# Reading a minibinder's interface with an ABM domain

The target is an ABM domain-containing protein from the Terrabacteria group. Its site combines strands bearing hydrophobic side chains, a helical stretch rich in glutamate, and neighboring loops. Facing it is a 94-residue minibinder with three helices, the second supplying most of the starting contacts.

Target sequence: MNVMMVRAKVKPESASEAEAATRRMFSALNEARPVGVHYASCKLADGVTFVALVALEDPANNPLPSIPEWVAFQESLEAWRAAPPAFEQLTVVGSYGFF

Starting binder: DEELEEKIEEEKEVLKELKEIAKRSDMSEDELYFIIFITNYVIFLAYRLAKRYAKSGDEDDEEAIRRAIELLEELIRLYEYAKGVLEERRRRRQ

The two are predicted to dock like this:
Amino acid sequence: MNVMMVRAKVKPESASEAEAATRRMFSALNEARPVGVHYASCKLADGVTFVALVALEDPANNPLPSIPEWVAFQESLEAWRAAPPAFEQLTVVGSYGFF
Amino acid sequence: DEELEEKIEEEKEVLKELKEIAKRSDMSEDELYFIIFITNYVIFLAYRLAKRYAKSGDEDDEEAIRRAIELLEELIRLYEYAKGVLEERRRRRQ
Repeated sequence: MNVMMVRAKVKPESASEAEAATRRMFSALNEARPVGVHYASCKLADGVTFVALVALEDPANNPLPSIPEWVAFQESLEAWRAAPPAFEQLTVVGSYGFF
Repeated sequence: DEELEEKIEEEKEVLKELKEIAKRSDMSEDELYFIIFITNYVIFLAYRLAKRYAKSGDEDDEEAIRRAIELLEELIRLYEYAKGVLEERRRRRQ
């Protein structure tokens, strides 16, 4: 399974909005329950860095763009981010409760 | 405007790197997945940029919109190419 780690640092003045939007996006994801995606987002202790894990069971069929709250989050992130997001492909060496 | 130009340049650099990987006939499956994931993400951003500036109706934004559309077209071609290679390899394994 392919897992992508996404790290996004936001402007300090945007951190509260970014967290609120993240919570709205996950509320929508938990209602829609899209098939074939595993997604978690966490905030580092610095209050401004978000680290997410996104796994697509089939990378050719990404369901996230069909979720309006995900789209809205991505649109807003471009205004909030302090730097380009960092992406890193991960190899799963063990999983419990996630993948 | 200045922020928009920076975002377009960032996306062009990403596309350039992905194209270098895609030139190789011996791409690993991980490289194919990376291309597919990143192009899918960047296609969404380029579409959003083009849509936002089209709604503004600002004449000064016409060049930026054109550049964003060109970028979107290149990303879609690369996405479809990588997706096709992956699907073909999956068929051969079954």

All structures and binding effects here are computed, so experiments might tell a different story. Each step makes replacements in the binder and is compared with the reference, the best design so far.

## Step 1: Y33K and R48E

Binder Y33 rests on target N2 and P59, and binder R48 on target E75 and E78. True or false: Y33K with R48E weakens binding.

Prediction: True, it becomes weaker.

The variant has no reliable pose, so its contacts are unknown. Losing a ring and placing a negative charge near glutamates could both hurt.

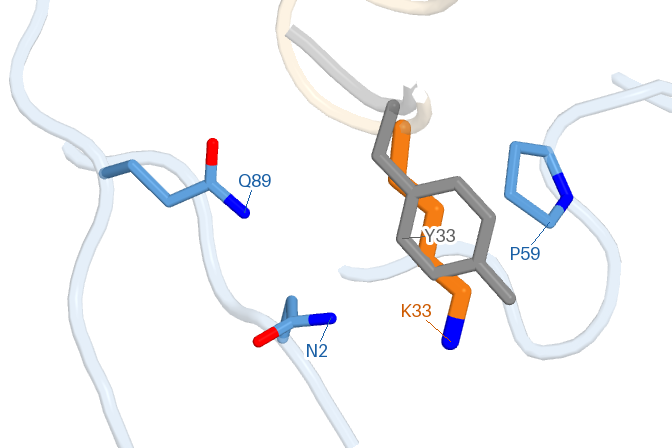
Y33K near target N2, P59 and Q89, with the old side chain gray, the new one orange and target residues blue. Each close-up shows one of several predicted models, with close polar atoms joined by dashes; the text follows the consensus of the predictions, so the two can differ.

## Step 2: Y41H and F44Y

In helix 2, binder Y41 hydrogen-bonds to target Q74 and touches F87, while binder F44 lies against target W70, V71 and Q74. Do Y41H and F44Y weaken or strengthen the association?

Prediction: They do neither, and the reference stays.

H41 touches target W70 and F87, and Y44 keeps the phenylalanine's partners. Both positions remain aromatic, which may preserve enough packing.

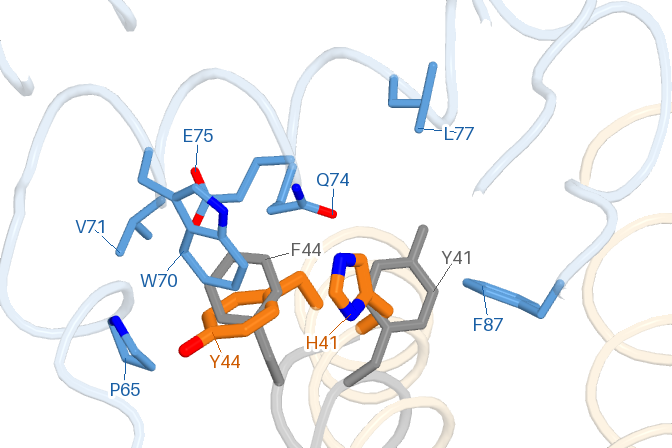
Y41H and F44Y among target W70, V71, Q74 and F87.

## Step 3: R48Y

Binder R48 lies along target E75 and E78. Will the target be bound less tightly after R48Y?

Prediction: No, much more tightly, and this becomes the reference.

Y48 keeps both neighbors and adds target A79. Arginine seems a natural partner for glutamates, but it forms no salt bridge here. A broad, rigid ring probably covers this helical surface better.

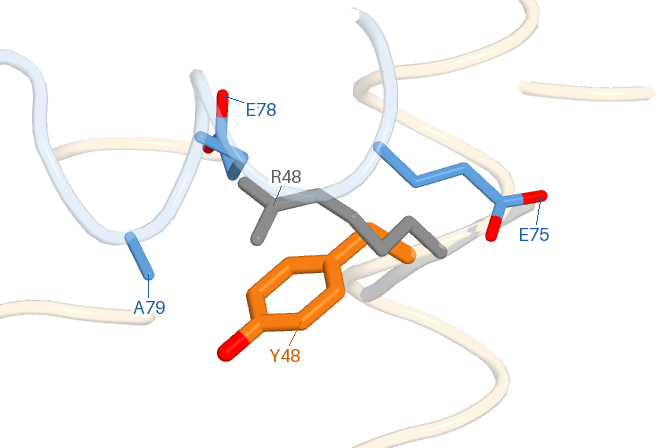
R48Y beside target E75, E78 and A79, with the old binder laid onto the new pose.

## Step 4: E20K and F34R

Binder E20, in helix 1, has no lasting target contact, while binder F34, in helix 2, leans on target M4 and Q89. True or false: E20K with F34R changes binding very little.

Prediction: False; binding improves greatly, and both replacements carry forward.

K20 stays clear of the target, and R34 only grazes target M4, F87 and Q89. Binder F44 gains target E75. These contacts hardly explain the gain, though both replacements add positive charge, which might suit an acidic target.

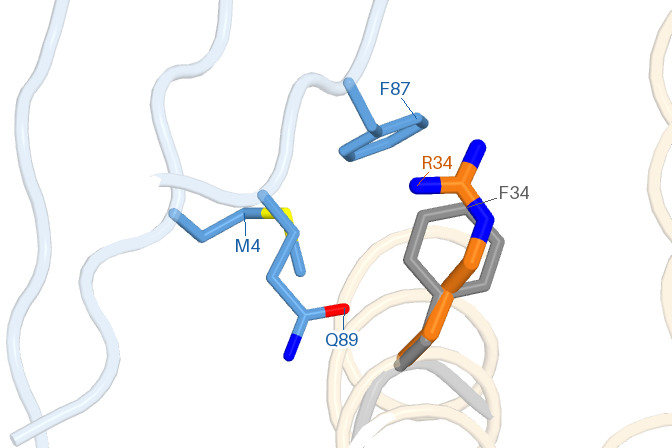
F34R near target M4, F87 and Q89.

## Step 5: E10D and Y41W

Binder E10, in helix 1, forms a salt bridge with target R81 and touches P84. Binder Y41 now nestles among target V6, Q74, L77, P85 and F87. True or false: E10D with Y41W weakens binding.

Prediction: True, it becomes much weaker.

D10 keeps both contacts. W41 reaches target V54 and W70 but leaves L77 and P85, and binder L45 also loses target L77. The larger ring may disturb the fit, although this pair cannot isolate it.

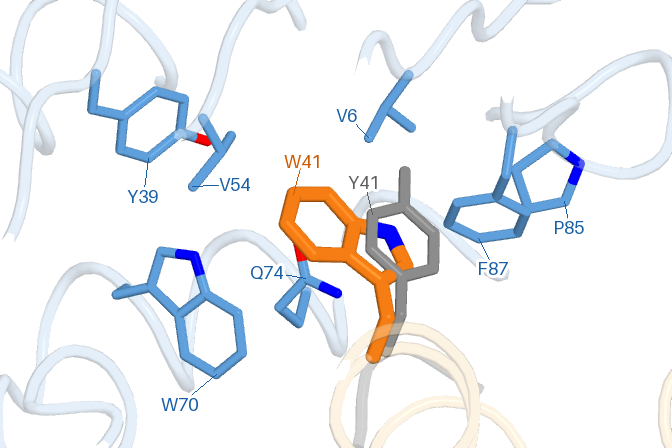
Y41W among target V6, V54, W70, Q74, P85 and F87.

## Step 6: Y41W and K83W

Binder Y41 sits between target strands and helix, while binder K83, in helix 3, hydrogen-bonds to the backbone of target A60. Do Y41W and K83W weaken or strengthen the association?

Prediction: They weaken it sharply.

No dependable pose emerges. A second setback involving Y41W casts suspicion on its bulk, but K83W could also contribute.

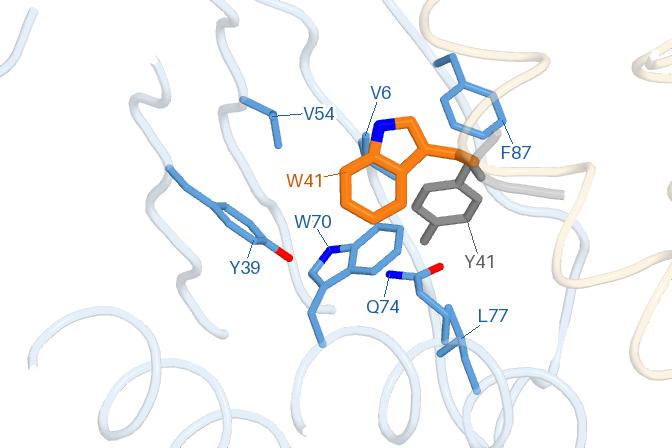
Y41W near target V6, W70, Q74, L77 and F87.

## Step 7: K7E and K83L

Binder K7, in helix 1, lies against target E78 and R81, near K11, and hydrogen-bonds to the E78 backbone. Binder K83 bonds to the target's A60 backbone. Will the target be bound less tightly after K7E and K83L?

Prediction: Yes, far less tightly.

Both hydrogen bonds disappear. L83 still touches target A60, while E7 brings negative charge close to target E78. Repulsion and lost bonds plausibly share the cost.

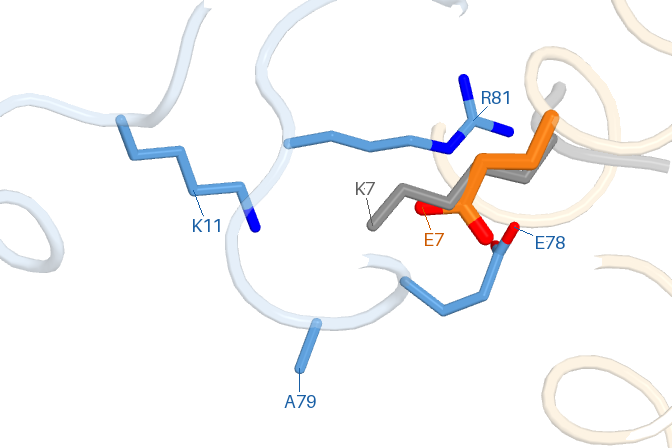
K7E near target K11, E78 and R81.

## Step 8: E10M and D30E

Binder E10 pairs with target R81, and the backbone of binder D30, in helix 2, hydrogen-bonds to target Q89. True or false: E10M with D30E changes binding very little.

Prediction: False; binding deteriorates greatly.

E30 keeps the backbone bond. M10 settles against target A83 and P84 but cannot form a salt bridge. That loss is a likely cause, though D30E is not excluded.

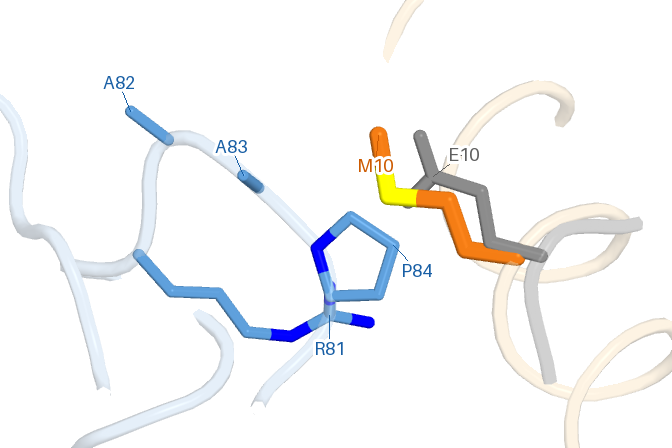
E10M beside target R81, A83 and P84.

## Step 9: F44K

Binder F44 spans target P65, W70, V71, Q74 and E75. True or false: F44K makes the design a weaker binder.

Prediction: True, it becomes much weaker.

K44 retains only target W70 and Q74. A slender, charged chain probably cannot cover this partly hydrophobic patch as a ring does, consistent with tyrosine being tolerated in step 2.

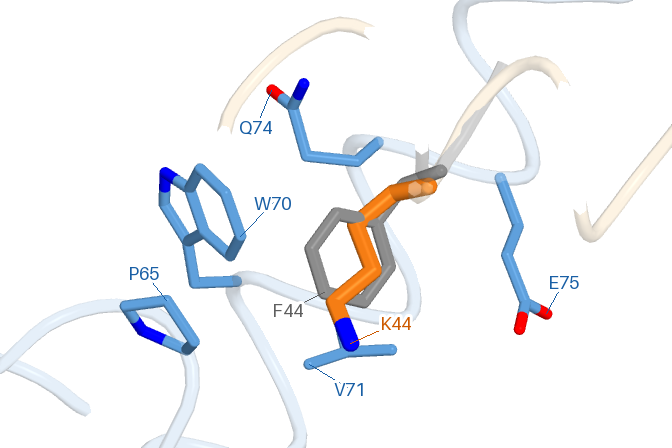
F44K against target P65, W70, V71, Q74 and E75.

## Step 10: L86Y and E87R

In helix 3, binder L86 and E87 only brush target A60. Do L86Y and E87R weaken or strengthen the association?

Prediction: They strengthen it, and both join the reference.

Y86 lies on target P59 and A60. R87 hydrogen-bonds to the A60 backbone, a bond that binder K83 gives up, and binder Y33 gains a bond to the target's L56 backbone. Fuller coverage of this loop probably helps, but the credit cannot be divided.

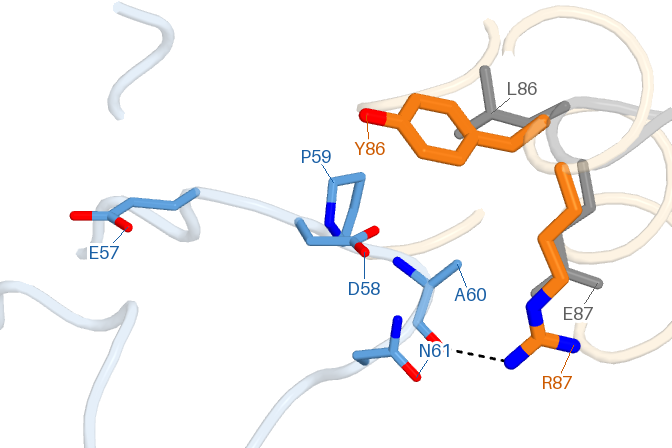
L86Y and E87R beside target D58, P59 and A60.

## Step 11: Y79F

Binder Y79, in helix 3, makes no sustained target contact. Will the target be bound less tightly after Y79F?

Prediction: No, about equally tightly, so the reference stays.

F79 also remains off the interface, where the missing hydroxyl apparently matters little.

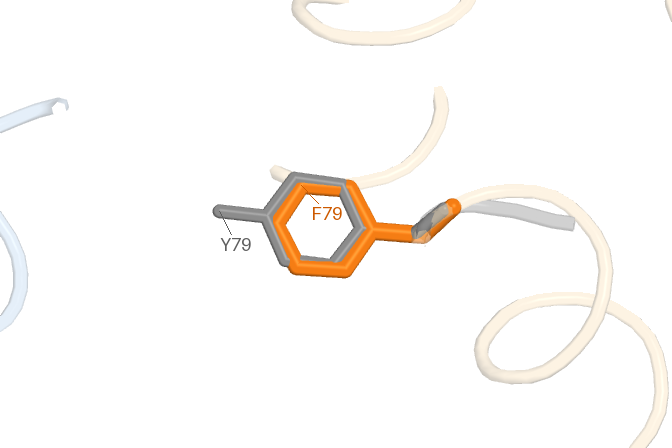
Y79F, with no target residue close enough to draw.

## Step 12: Y41M

Binder Y41 contacts target V6, Q74, L77, P85 and F87. True or false: Y41M changes binding very little.

Prediction: False; binding deteriorates.

M41 holds only target Q74 and F87. Hydrophobicity alone seems insufficient. With histidine tolerated earlier and tryptophan faring poorly, each alongside other replacements, a moderately sized ring may fit best.

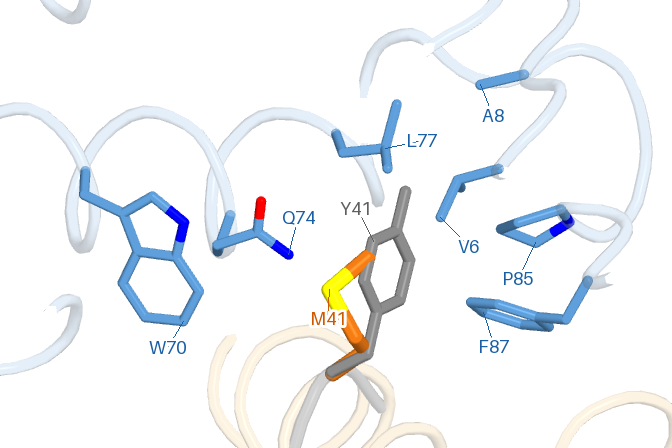
Y41M among target V6, Q74, L77, P85 and F87.

## Step 13: E11N and R90A

Binder E11, in helix 1, pairs with target R81 but sits near the like-charged E78. Binder R90, in helix 3, pairs with target D58. True or false: E11N with R90A weakens binding.

Prediction: False; binding barely shifts, and neither is kept.

N11 hydrogen-bonds to target E78 and R81, while A90 loses touch with the target. Either those salt bridges are worth little, or new bonds and relieved repulsion offset their loss.

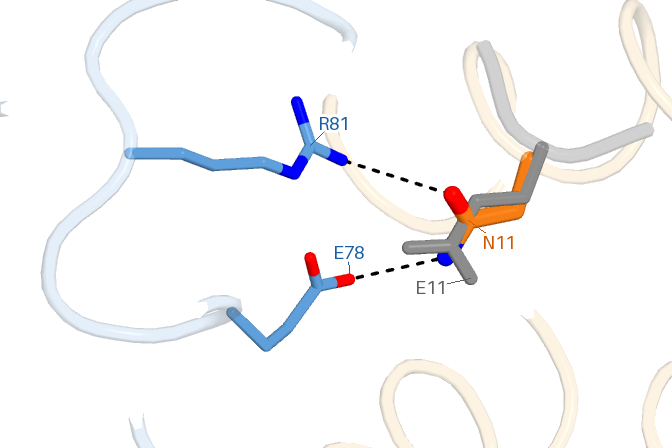
E11N beside target E78 and R81.

## Step 14: I38M and Y48L

In helix 2, binder I38 presses on target F87, and binder Y48 covers target E75, E78 and A79. Do I38M and Y48L weaken or strengthen the association?

Prediction: They weaken it greatly.

M38 still meets target F87, but L48 reaches only E75. Reduced coverage would fit the lesson of step 3, though the more flexible methionine may also cost something.

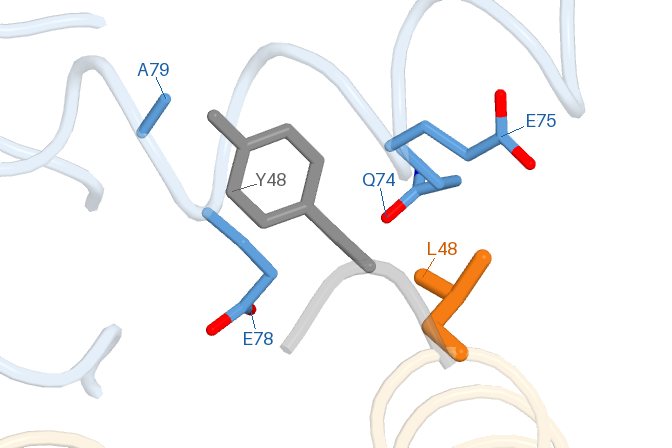
Y48L near target E75, E78 and A79.

## Step 15: E3I

Binder E3, near the start of helix 1, forms a salt bridge with target K11. Will the target be bound less tightly after E3I?

Prediction: No, about as tightly, and the reference is unchanged.

I3 makes no lasting contact. This peripheral bridge probably contributes little, as is common for charge pairs exposed to water.

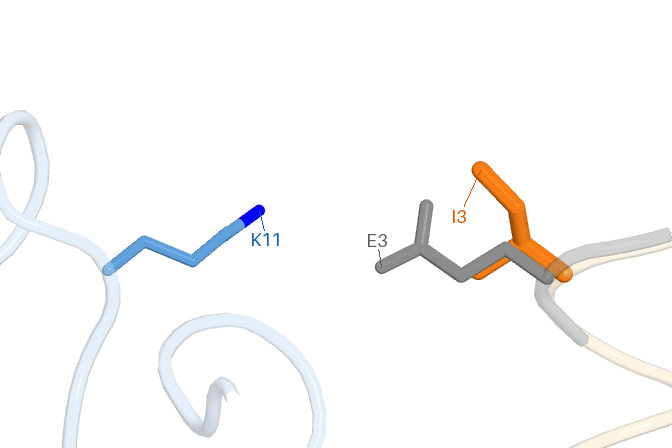
E3I near target K11.

## Step 16: K7S and I38M

Binder K7 bonds to the backbone of target E78 and rests on R81, while binder I38 touches target F87. True or false: K7S with I38M changes binding very little.

Prediction: False; binding deteriorates sharply.

S7 hydrogen-bonds to target E78 and R81, and M38 keeps F87. However, binder E11 loses its bridge to target R81, and binder Y33 and R34 lose target M4. The interface may loosen more widely, with either replacement responsible.

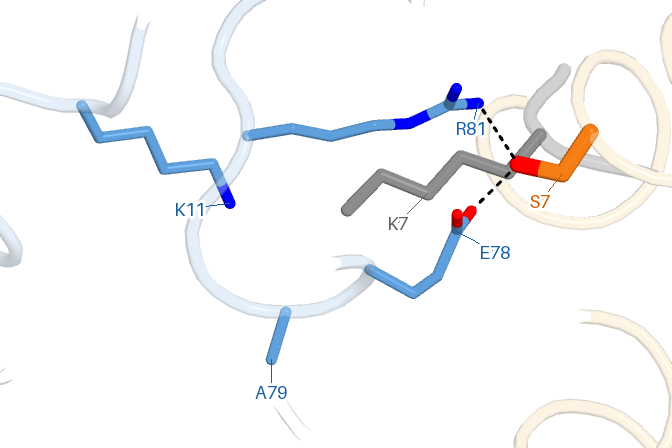
K7S near target K11, E78 and R81.

## Step 17: E6R and Y48L

Binder E6, in helix 1, has no regular target partner, while binder Y48 covers target E75, E78 and A79. True or false: E6R with Y48L weakens binding.

Prediction: True, it becomes far weaker.

R6 finds no partner either. L48 touches target Q74 and E75, again abandoning E78 and A79, which makes the lost ring the likelier cause.

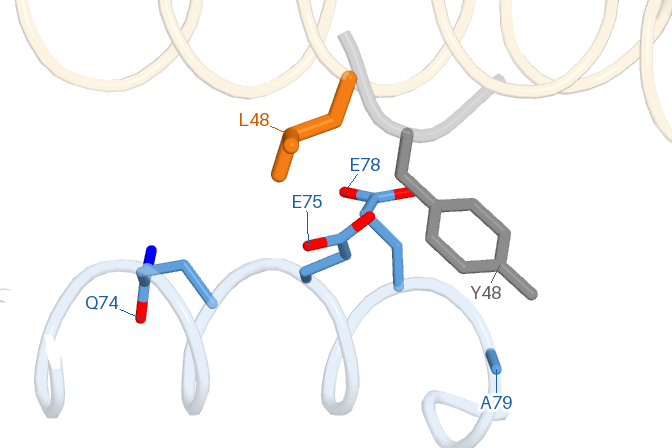
Y48L beside target Q74, E75, E78 and A79.

## Step 18: E6R and R77E

Neither binder E6 nor binder R77, in helix 3, steadily touches the target. Do E6R and R77E weaken or strengthen the association?

Prediction: They do neither, so the reference stands.

R6 approaches the like-charged target R81, and E77 stays clear. E6R is tolerated in this pair, which further implicates Y48L in step 17.

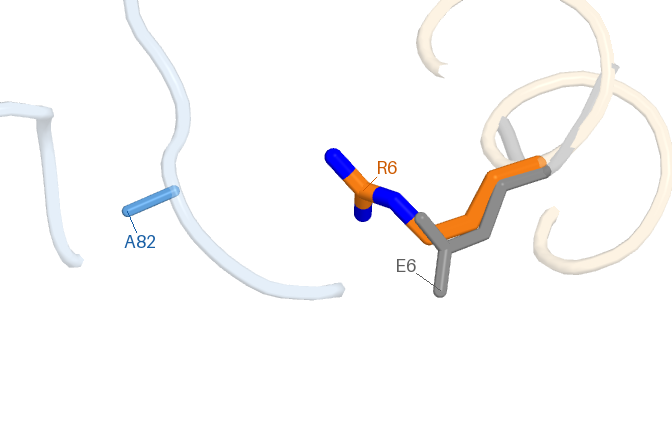
E6R near target A82.

## Step 19: E10P and L45F

Binder E10 pairs with target R81 and touches P84, while binder L45, in helix 2, fits against target L77 and E78. Will the target be bound less tightly after E10P and L45F?

Prediction: Yes, much less tightly.

P10 keeps target P84 but loses the salt bridge, and F45 trades target L77 for R81. Proline may distort helix 1, and phenylalanine may be too bulky here; the effects are not separated.

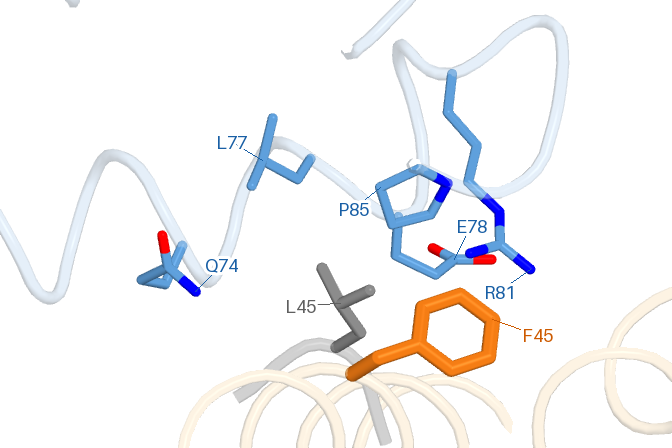
L45F among target L77, E78 and R81.

## What this target wants

The best design comes from step 10 and carries E20K, F34R, R48Y, L86Y and E87R. It is predicted to bind far better than the starting design, with a confidently modelled interface.

Final binder: DEELEEKIEEEKEVLKELKKIAKRSDMSEDELYRIIFITNYVIFLAYYLAKRYAKSGDEDDEEAIRRAIELLEELIRLYEYAKGVYRERRRRRQ

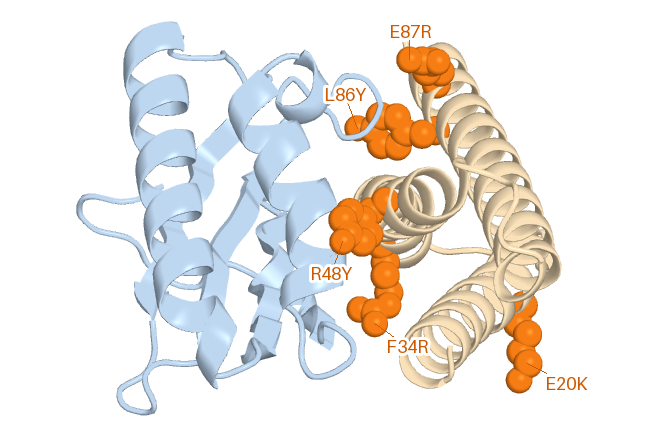
The final complex, with the target pale blue, the binder pale orange and side chains that differ from the start as orange spheres.

The predictions favor an aromatic face on binder helix 2. Single replacements give the clearest support: Y41 between the target's strands and helix, a ring at 44 against target W70 and V71, and Y48 across target E75, E78 and A79. Binder Y33, F37, I38 and L45 complete this face in the model, although none is tested alone.

Around it, paired replacements favor keeping binder K7 by target E78, binder E10 by target R81, and binder Y86 and R87 over the target's P59–A60 loop. K20 and R34 are favored together for uncertain reasons. Binder positions 3 and 79 appear forgiving, as do 6, 11, 77 and 90 in the pairs tried.

The predictions argue against exchanging the central rings for flexible or smaller aliphatic chains and, less firmly, against tryptophan at 41 or acidic side chains at 7 and 48. Even beside the target's glutamates, they favor a well-fitting ring at 48 over an opposite charge.